# Fitting a nanobody to the helical face of a rubrerythrin-domain protein

The site posed a problem of mixed chemistry: a binder had to cover a patch of methionine, leucine and isoleucine while accommodating the charged side chains around it. This largely helical surface belonged to a rubrerythrin diiron-binding domain-containing protein from Bacillota.

Target sequence: MYGYMTYTVTPAQLLKAMRGEAEARKYYKQLISMAPNEKEADIIEHFYEDETKHLSKFRMLFEMITGKEPELKNIKSPDFGSYVEGIEQALLDELEAYEFYRDIYLSGNNPLVRDIFLEAFTDENEHAAHLNYLYTKEK

Starting nanobody (VHH): EVQLVESGGGLVQPGRSLTLSCAASGFAVSKAALGWYRQAPGKQRELVAAIITGMSMYADSVKGRFTISRDNAKNSIYLQMNSLRPEDTALYYCAAILDSDGLNKYWGQGTQVTVSS

Here is the predicted structure of the unmutated complex.
Amino acid sequence: MYGYMTYTVTPAQLLKAMRGEAEARKYYKQLISMAPNEKEADIIEHFYEDETKHLSKFRMLFEMITGKEPELKNIKSPDFGSYVEGIEQALLDELEAYEFYRDIYLSGNNPLVRDIFLEAFTDENEHAAHLNYLYTKEK
Amino acid sequence: EVQLVESGGGLVQPGRSLTLSCAASGFAVSKAALGWYRQAPGKQRELVAAIITGMSMYADSVKGRFTISRDNAKNSIYLQMNSLRPEDTALYYCAAILDSDGLNKYWGQGTQVTVSS
């Protein structure tokens, strides 16, 4: 118990973050398969790699705080009709994740939690910028 | 192939120190969340020390006595265990969750640490 109070992030927040990262990984894997060219697929591959990196760090942090392996159930495979629709929804989801992670970053002073969530929210904002570029290009 | 190989376990007296090593291959230790776990007889495996994004964290039971570190050049992870107690007796495992594969956790075979007089 003392450990998660020191870390200024809750197990519930971490589970939400890990679920989001796992869902985003599935989402981006699908978008990569639908990309119209290699250049756009490579951009989205970078997002997939970043989400995987976030998941690895959130998992170890969750275990240290709680002493338990996280249970990630019902990881959804989103259904979207076209590549462009998928890009637009991902953009909105990245902005929502950005705000969620930034709120965790701002909520306390634990340097490990701040470093992890600083990296995460800055990555999500970078993804949103690239997704807007892709949307503009393909719409 | 990802591999983790622990070494440095043994029998030690209470109050003494021991250093565990873990040689990693197939990934860079700088690109992973790293942990030392232990499993005492009849107990669940527990995470006792971790490095995440270059920062160390510890379970309350070992804080101040154990130090985790990594050496990127040697691609190795260490656990310095000071002021050992009989309660620290366990099979110790090195583990990694790779930045490139966040869903799998990779384990070593374990090294036994026994603290007794």

All structures and binding outcomes here came from computation, not experiment. Residues are numbered sequentially along each chain, not by an antibody scheme. Each step was made on the current lead, the best design up to that point, and compared with it.

Initially, the binder's Ala33, Leu47, Ala50, Ile52 and Ile97 surrounded target Met60. CDR2 extended toward target Leu112, while CDR3 lay along target Lys53, Ser56 and Arg59.

## The edges of CDR2 and CDR3

The first step, Ala59Val with Gly102Glu, was inferior by the score. Binder Gly102 in CDR3 had made a backbone hydrogen bond to target Arg59, but neither new residue held a steady contact. Binder Asp99 also lost its hydrogen bonds to target Lys53 and Ser56, suggesting a disturbed loop.

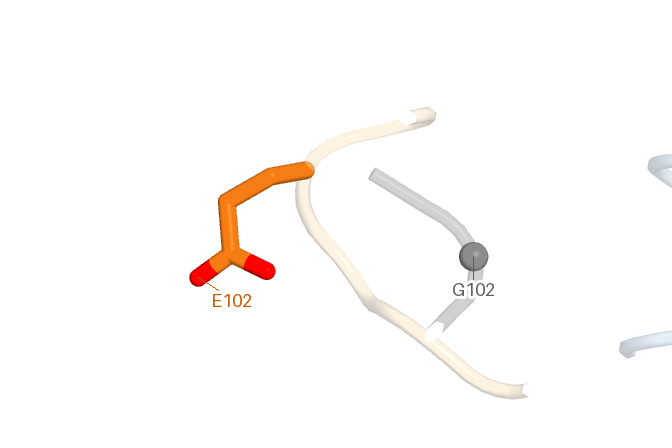
Gly102Glu, with the old binder laid onto the new pose, the old side chain gray and the new one orange; target residues, blue in close-ups, are too distant to appear here. Throughout, dashed lines are the polar contacts of just the one model drawn; the text follows the consensus of the predictions, so the two can differ.

Thr53Lys with Leu98Thr was also inferior. The new CDR2 lysine rested against target Lys57 and Ile116, which threonine had only grazed, but neighboring binder Ile52 lost target Leu61 and Ile116. Contact at the edge may have come at the expense of central packing.

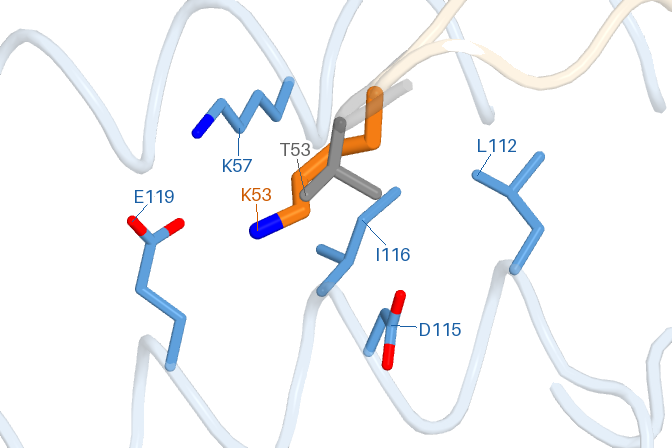
Thr53Lys beside target Lys57, Leu112, Asp115, Ile116 and Glu119.

Ala59Leu with Ser100Asn gave an inferior score. Before and after, binder position 59 only brushed target Met64, and position 100 target Thr52, so the contacts offered no explanation.

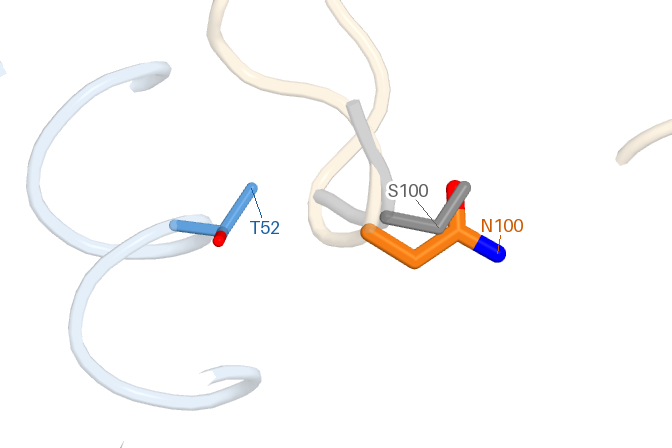
Ser100Asn near target Thr52.

Tyr58Trp with Leu103Glu came out about level. Binder Leu103 had lain against target Arg25 and Leu55; glutamate gave up the leucine contact and formed a salt bridge with the arginine. Losses elsewhere, including the hydrogen bond from binder Asp99 to target Ser56, may have offset that pairing. The starting design remained the current lead.

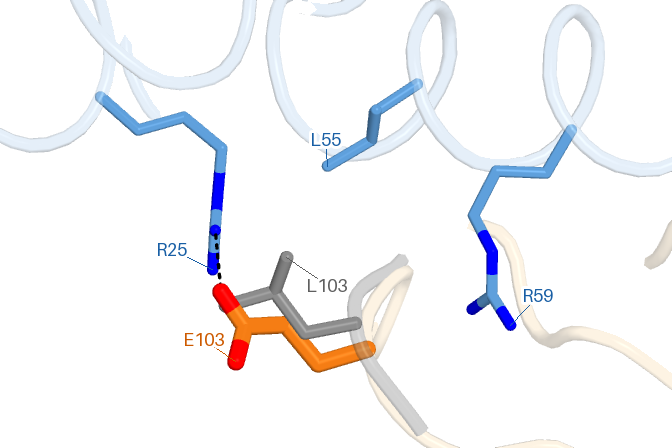
Leu103Glu with target Arg25, Leu55 and Arg59.

## The hydrophobic patch around target Met60

Ala33Trp with Met55Thr was far inferior by the score. Tryptophan kept alanine's contact with target Met60, but binder Leu47 and Ala50 lost theirs, as though crowded out by the ring. In CDR2, the shorter threonine retained target Leu112 without methionine's reach to Pro111 and Asp115. Either substitution could have been costly.

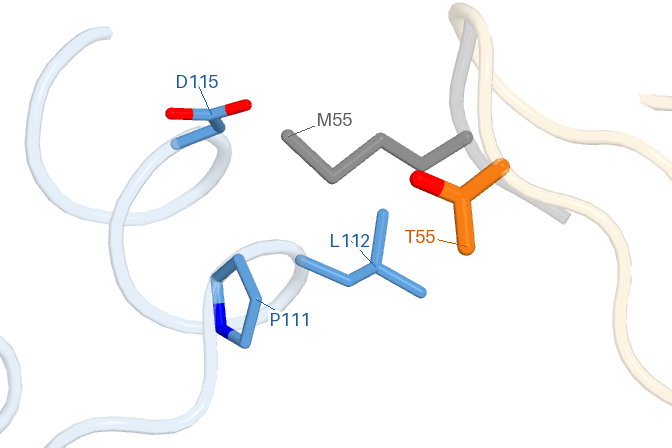
Met55Thr with target Pro111, Leu112 and Asp115.

Ile52Trp with Asp101Phe left the score essentially unchanged and was not kept. Tryptophan held target Lys57 and Met60 but lost Leu61, Leu112 and Ile116, while phenylalanine found no lasting partner. Binder Met55 picked up target Ile116, perhaps compensating in part.

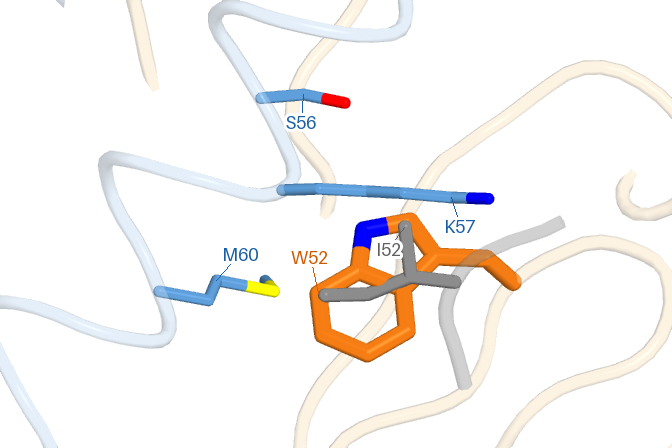
Ile52Trp near target Ser56, Lys57 and Met60, with the old binder laid onto the new pose.

Ile52Gln with Asp99Tyr was superior by the score and became the current lead. Glutamine covered less hydrophobic surface than isoleucine but hydrogen-bonded to the backbone of target Lys57. In CDR3, tyrosine preserved the backbone-to-backbone bond with target Lys53 and replaced aspartate's hydrogen bond to target Ser56 with packing against Ser56 and Lys57. An aromatic ring can lie along the hydrocarbon stems of lysines, which plausibly helped, although this step did not separate the substitutions.

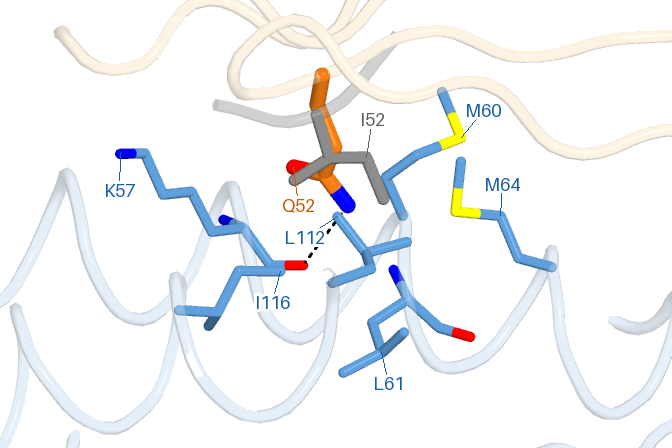
Ile52Gln among target Lys57, Met60, Leu61, Met64, Leu112 and Ile116.

Met57Leu with Tyr99Ser was inferior to that new lead. Leucine kept target Met64 and exchanged Tyr7 for Leu112. Serine lost both tyrosine's packing and its backbone bond to target Lys53, and the binder shifted, consistent with the ring having steadied CDR3.

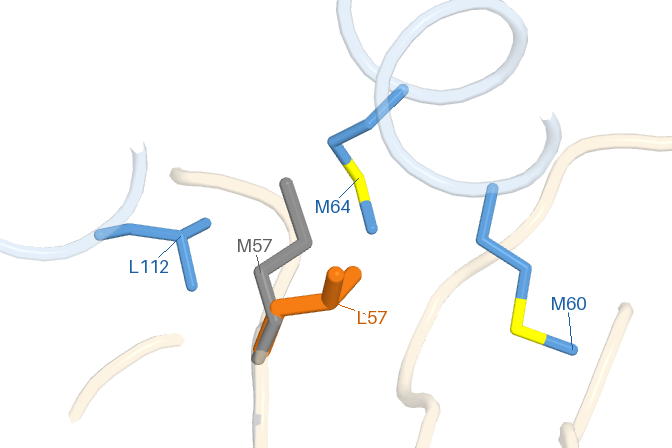
Met57Leu near target Met60, Met64 and Leu112, with the old binder laid onto the new pose.

Leu34Lys with Gly35Lys was inferior by a wide margin. Both original CDR1 residues had only skimmed target Met60, and the variant could not be placed reliably on the target. Adjacent positive charges may have disrupted the nanobody's own packing or its approach to the hydrophobic patch, but there were no dependable contacts to confirm either idea.

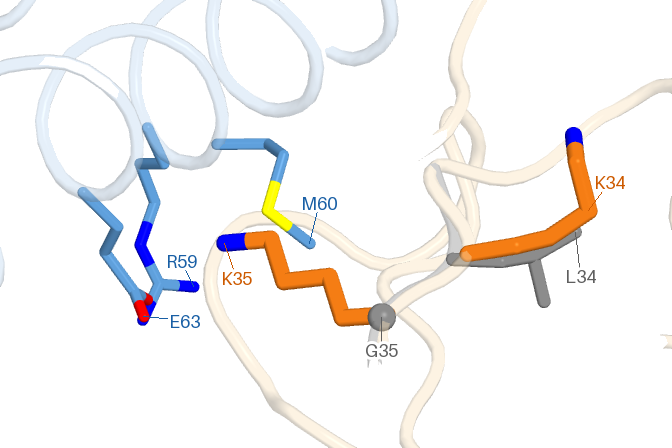
Leu34Lys and Gly35Lys near target Arg59, Met60 and Glu63, with the variant laid onto the earlier design's pose.

Gly35Arg with Tyr99Ala likewise scored as far inferior. Arginine reached target Met60, but binder Ala33 lost its contact there and the pose moved. The new alanine touched target Thr52 in place of Lys53, Ser56 and Lys57. Central crowding and removal of the ring were both plausible causes, and the current lead kept Gln52 and Tyr99.

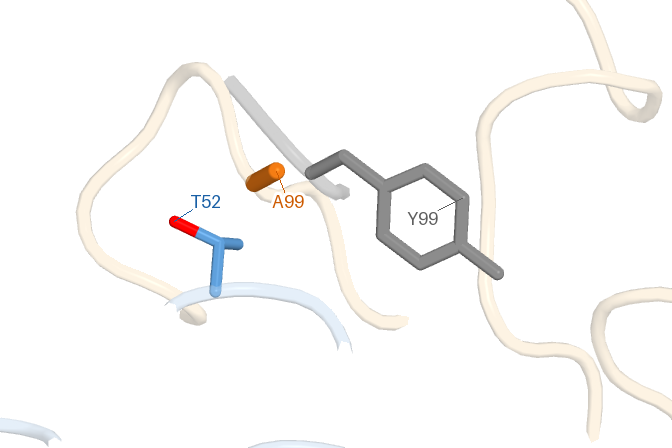
Tyr99Ala beside target Thr52, with the old binder laid onto the new pose.

## CDR2 and the rim near target Arg25

Gln52Ile with Leu103Asp earned a superior score and was carried forward. The restored isoleucine regained target Leu61, Leu112 and Ile116. Aspartate traded leucine's packing and its backbone bond to target Arg59 for a salt bridge with target Arg25. Glutamate had formed that bridge without a net gain, so the charge pair could not simply take the credit. The current lead now differed from the start only by Asp99Tyr and Leu103Asp.

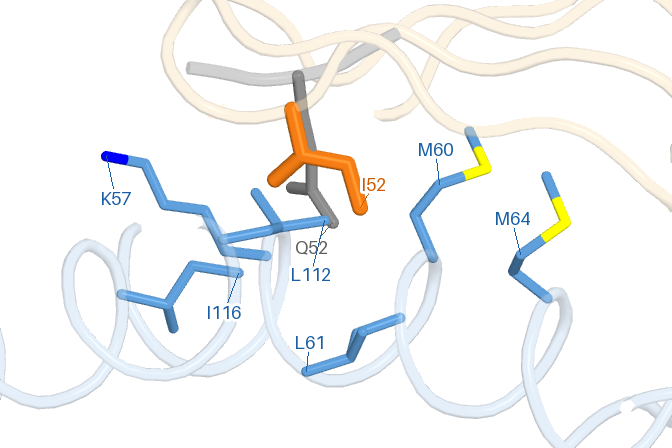
Gln52Ile among target Lys57, Met60, Leu61, Met64, Leu112 and Ile116.

Met57Gly with Gly102Ala was superior again and became the current lead. Alanine kept the backbone bond to target Arg59 and added packing against target Leu55 and Ser56, suggesting that a methyl group filled a small gap. Glycine largely surrendered methionine's contacts with target Tyr7, Leu61, Met64 and Leu112. Whether that removal helped or was merely tolerated remained unclear.

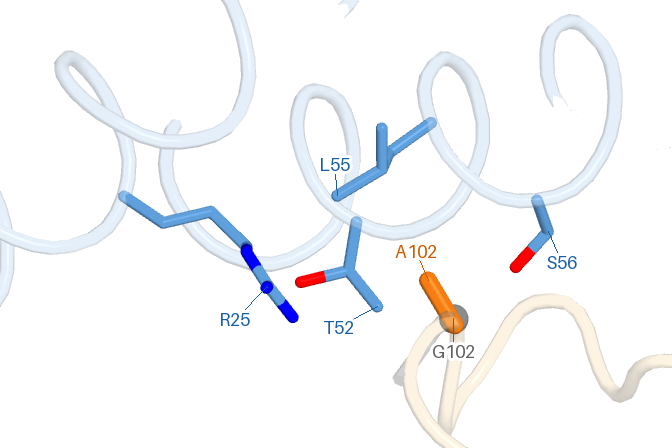
Gly102Ala with target Arg25, Thr52, Leu55 and Ser56.

By the score, Ile52Tyr with Ala102Val was far inferior. Tyrosine exchanged packing on target Leu61 for a hydrogen bond to its backbone, and valine added contact with target Thr52. However, binder Thr53 lost packing against target Lys57 and Asp115, and binder Leu98 lost its backbone bond to target Ser56. The new shapes may have unseated their neighbors, though bulk alone at position 52 was a weak explanation, since tryptophan had been tolerated.

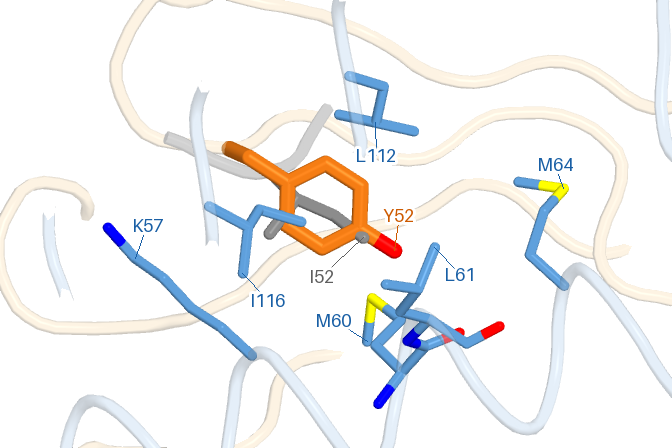
Ile52Tyr among target Lys57, Met60, Leu61, Met64, Leu112 and Ile116.

Tyr58Ile with Ala102Arg also proved far inferior. Binder position 58 stayed peripheral, whereas arginine lost alanine's packing and backbone bond and brought positive charge close to target Arg25 and Lys29. Repulsion probably contributed, and binder Tyr99 also lost its backbone bond to target Lys53.

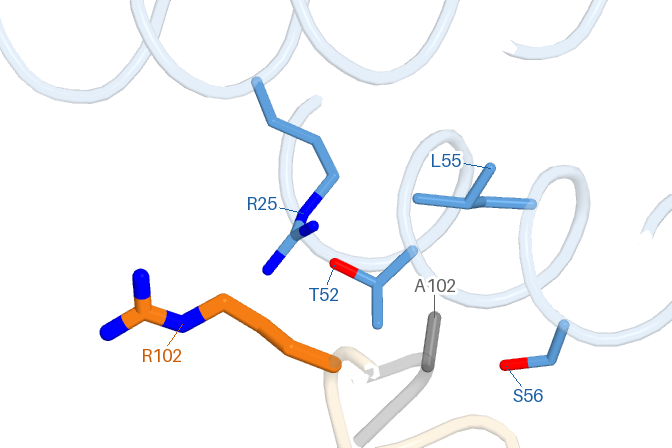
Ala102Arg with target Arg25, Thr52, Leu55 and Ser56.

Ser56Glu with Asp101Gly was inferior, leaving the current lead in place. Binder position 56 still only grazed target Leu112, and position 101 target Thr52 and Ser56. Glycine might have loosened CDR3, but the contacts did not account for the result.

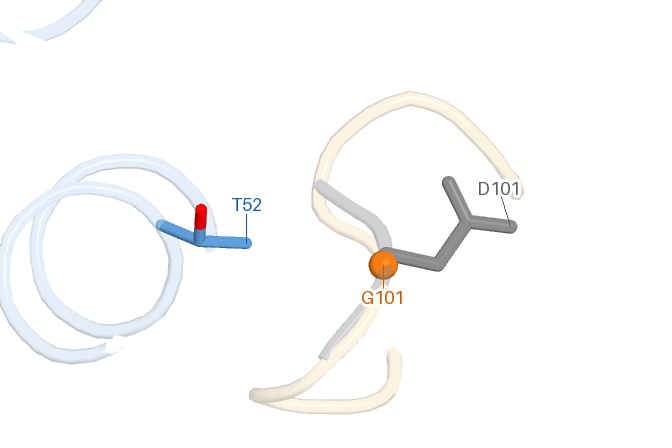
Asp101Gly near target Thr52.

## The interface as a whole

The best design in the series carried Met57Gly, Asp99Tyr, Gly102Ala and Leu103Asp. It was far superior to the start by the score, and its interface was predicted with confidence.

Final nanobody: EVQLVESGGGLVQPGRSLTLSCAASGFAVSKAALGWYRQAPGKQRELVAAIITGMSGYADSVKGRFTISRDNAKNSIYLQMNSLRPEDTALYYCAAILYSDADNKYWGQGTQVTVSS

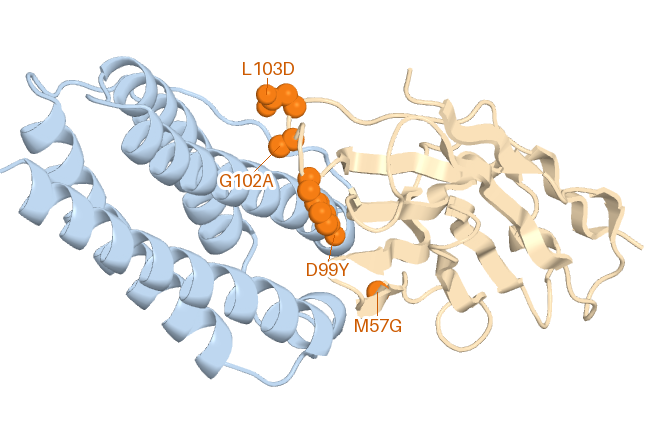
The final complex, with the target pale blue, the binder pale orange and side chains that differ from the start shown as orange spheres.

The predictions favored a compact hydrophobic surface over target Met60, built from binder Ala33, Ala50, Ile52 and Ile97. Binder Leu47 covered target Met64, while binder Ile52 and Met55 reached target Leu112. Position 52 allowed some variety, but isoleucine covered the patch most fully.

Along CDR3, they favored an aromatic residue at 99 against target Lys53 and Lys57, a small one at 102 against target Leu55 and Ser56, and an acidic one at 103 facing target Arg25. Backbone hydrogen bonds from binder positions 98, 99 and 102 held the loop along the helix. At the acidic edge, binder Tyr37 hydrogen-bonded to target Glu63, and binder Lys105 paired with target Glu63 and Glu69.

Because substitutions came in pairs, individual preferences remained inferences. With that caveat, the predictions argued against bulky or positively charged residues at binder positions 33 to 35, against trimming the ring from 99, and against anything larger than alanine at 102, particularly a positive charge facing the target's basic rim.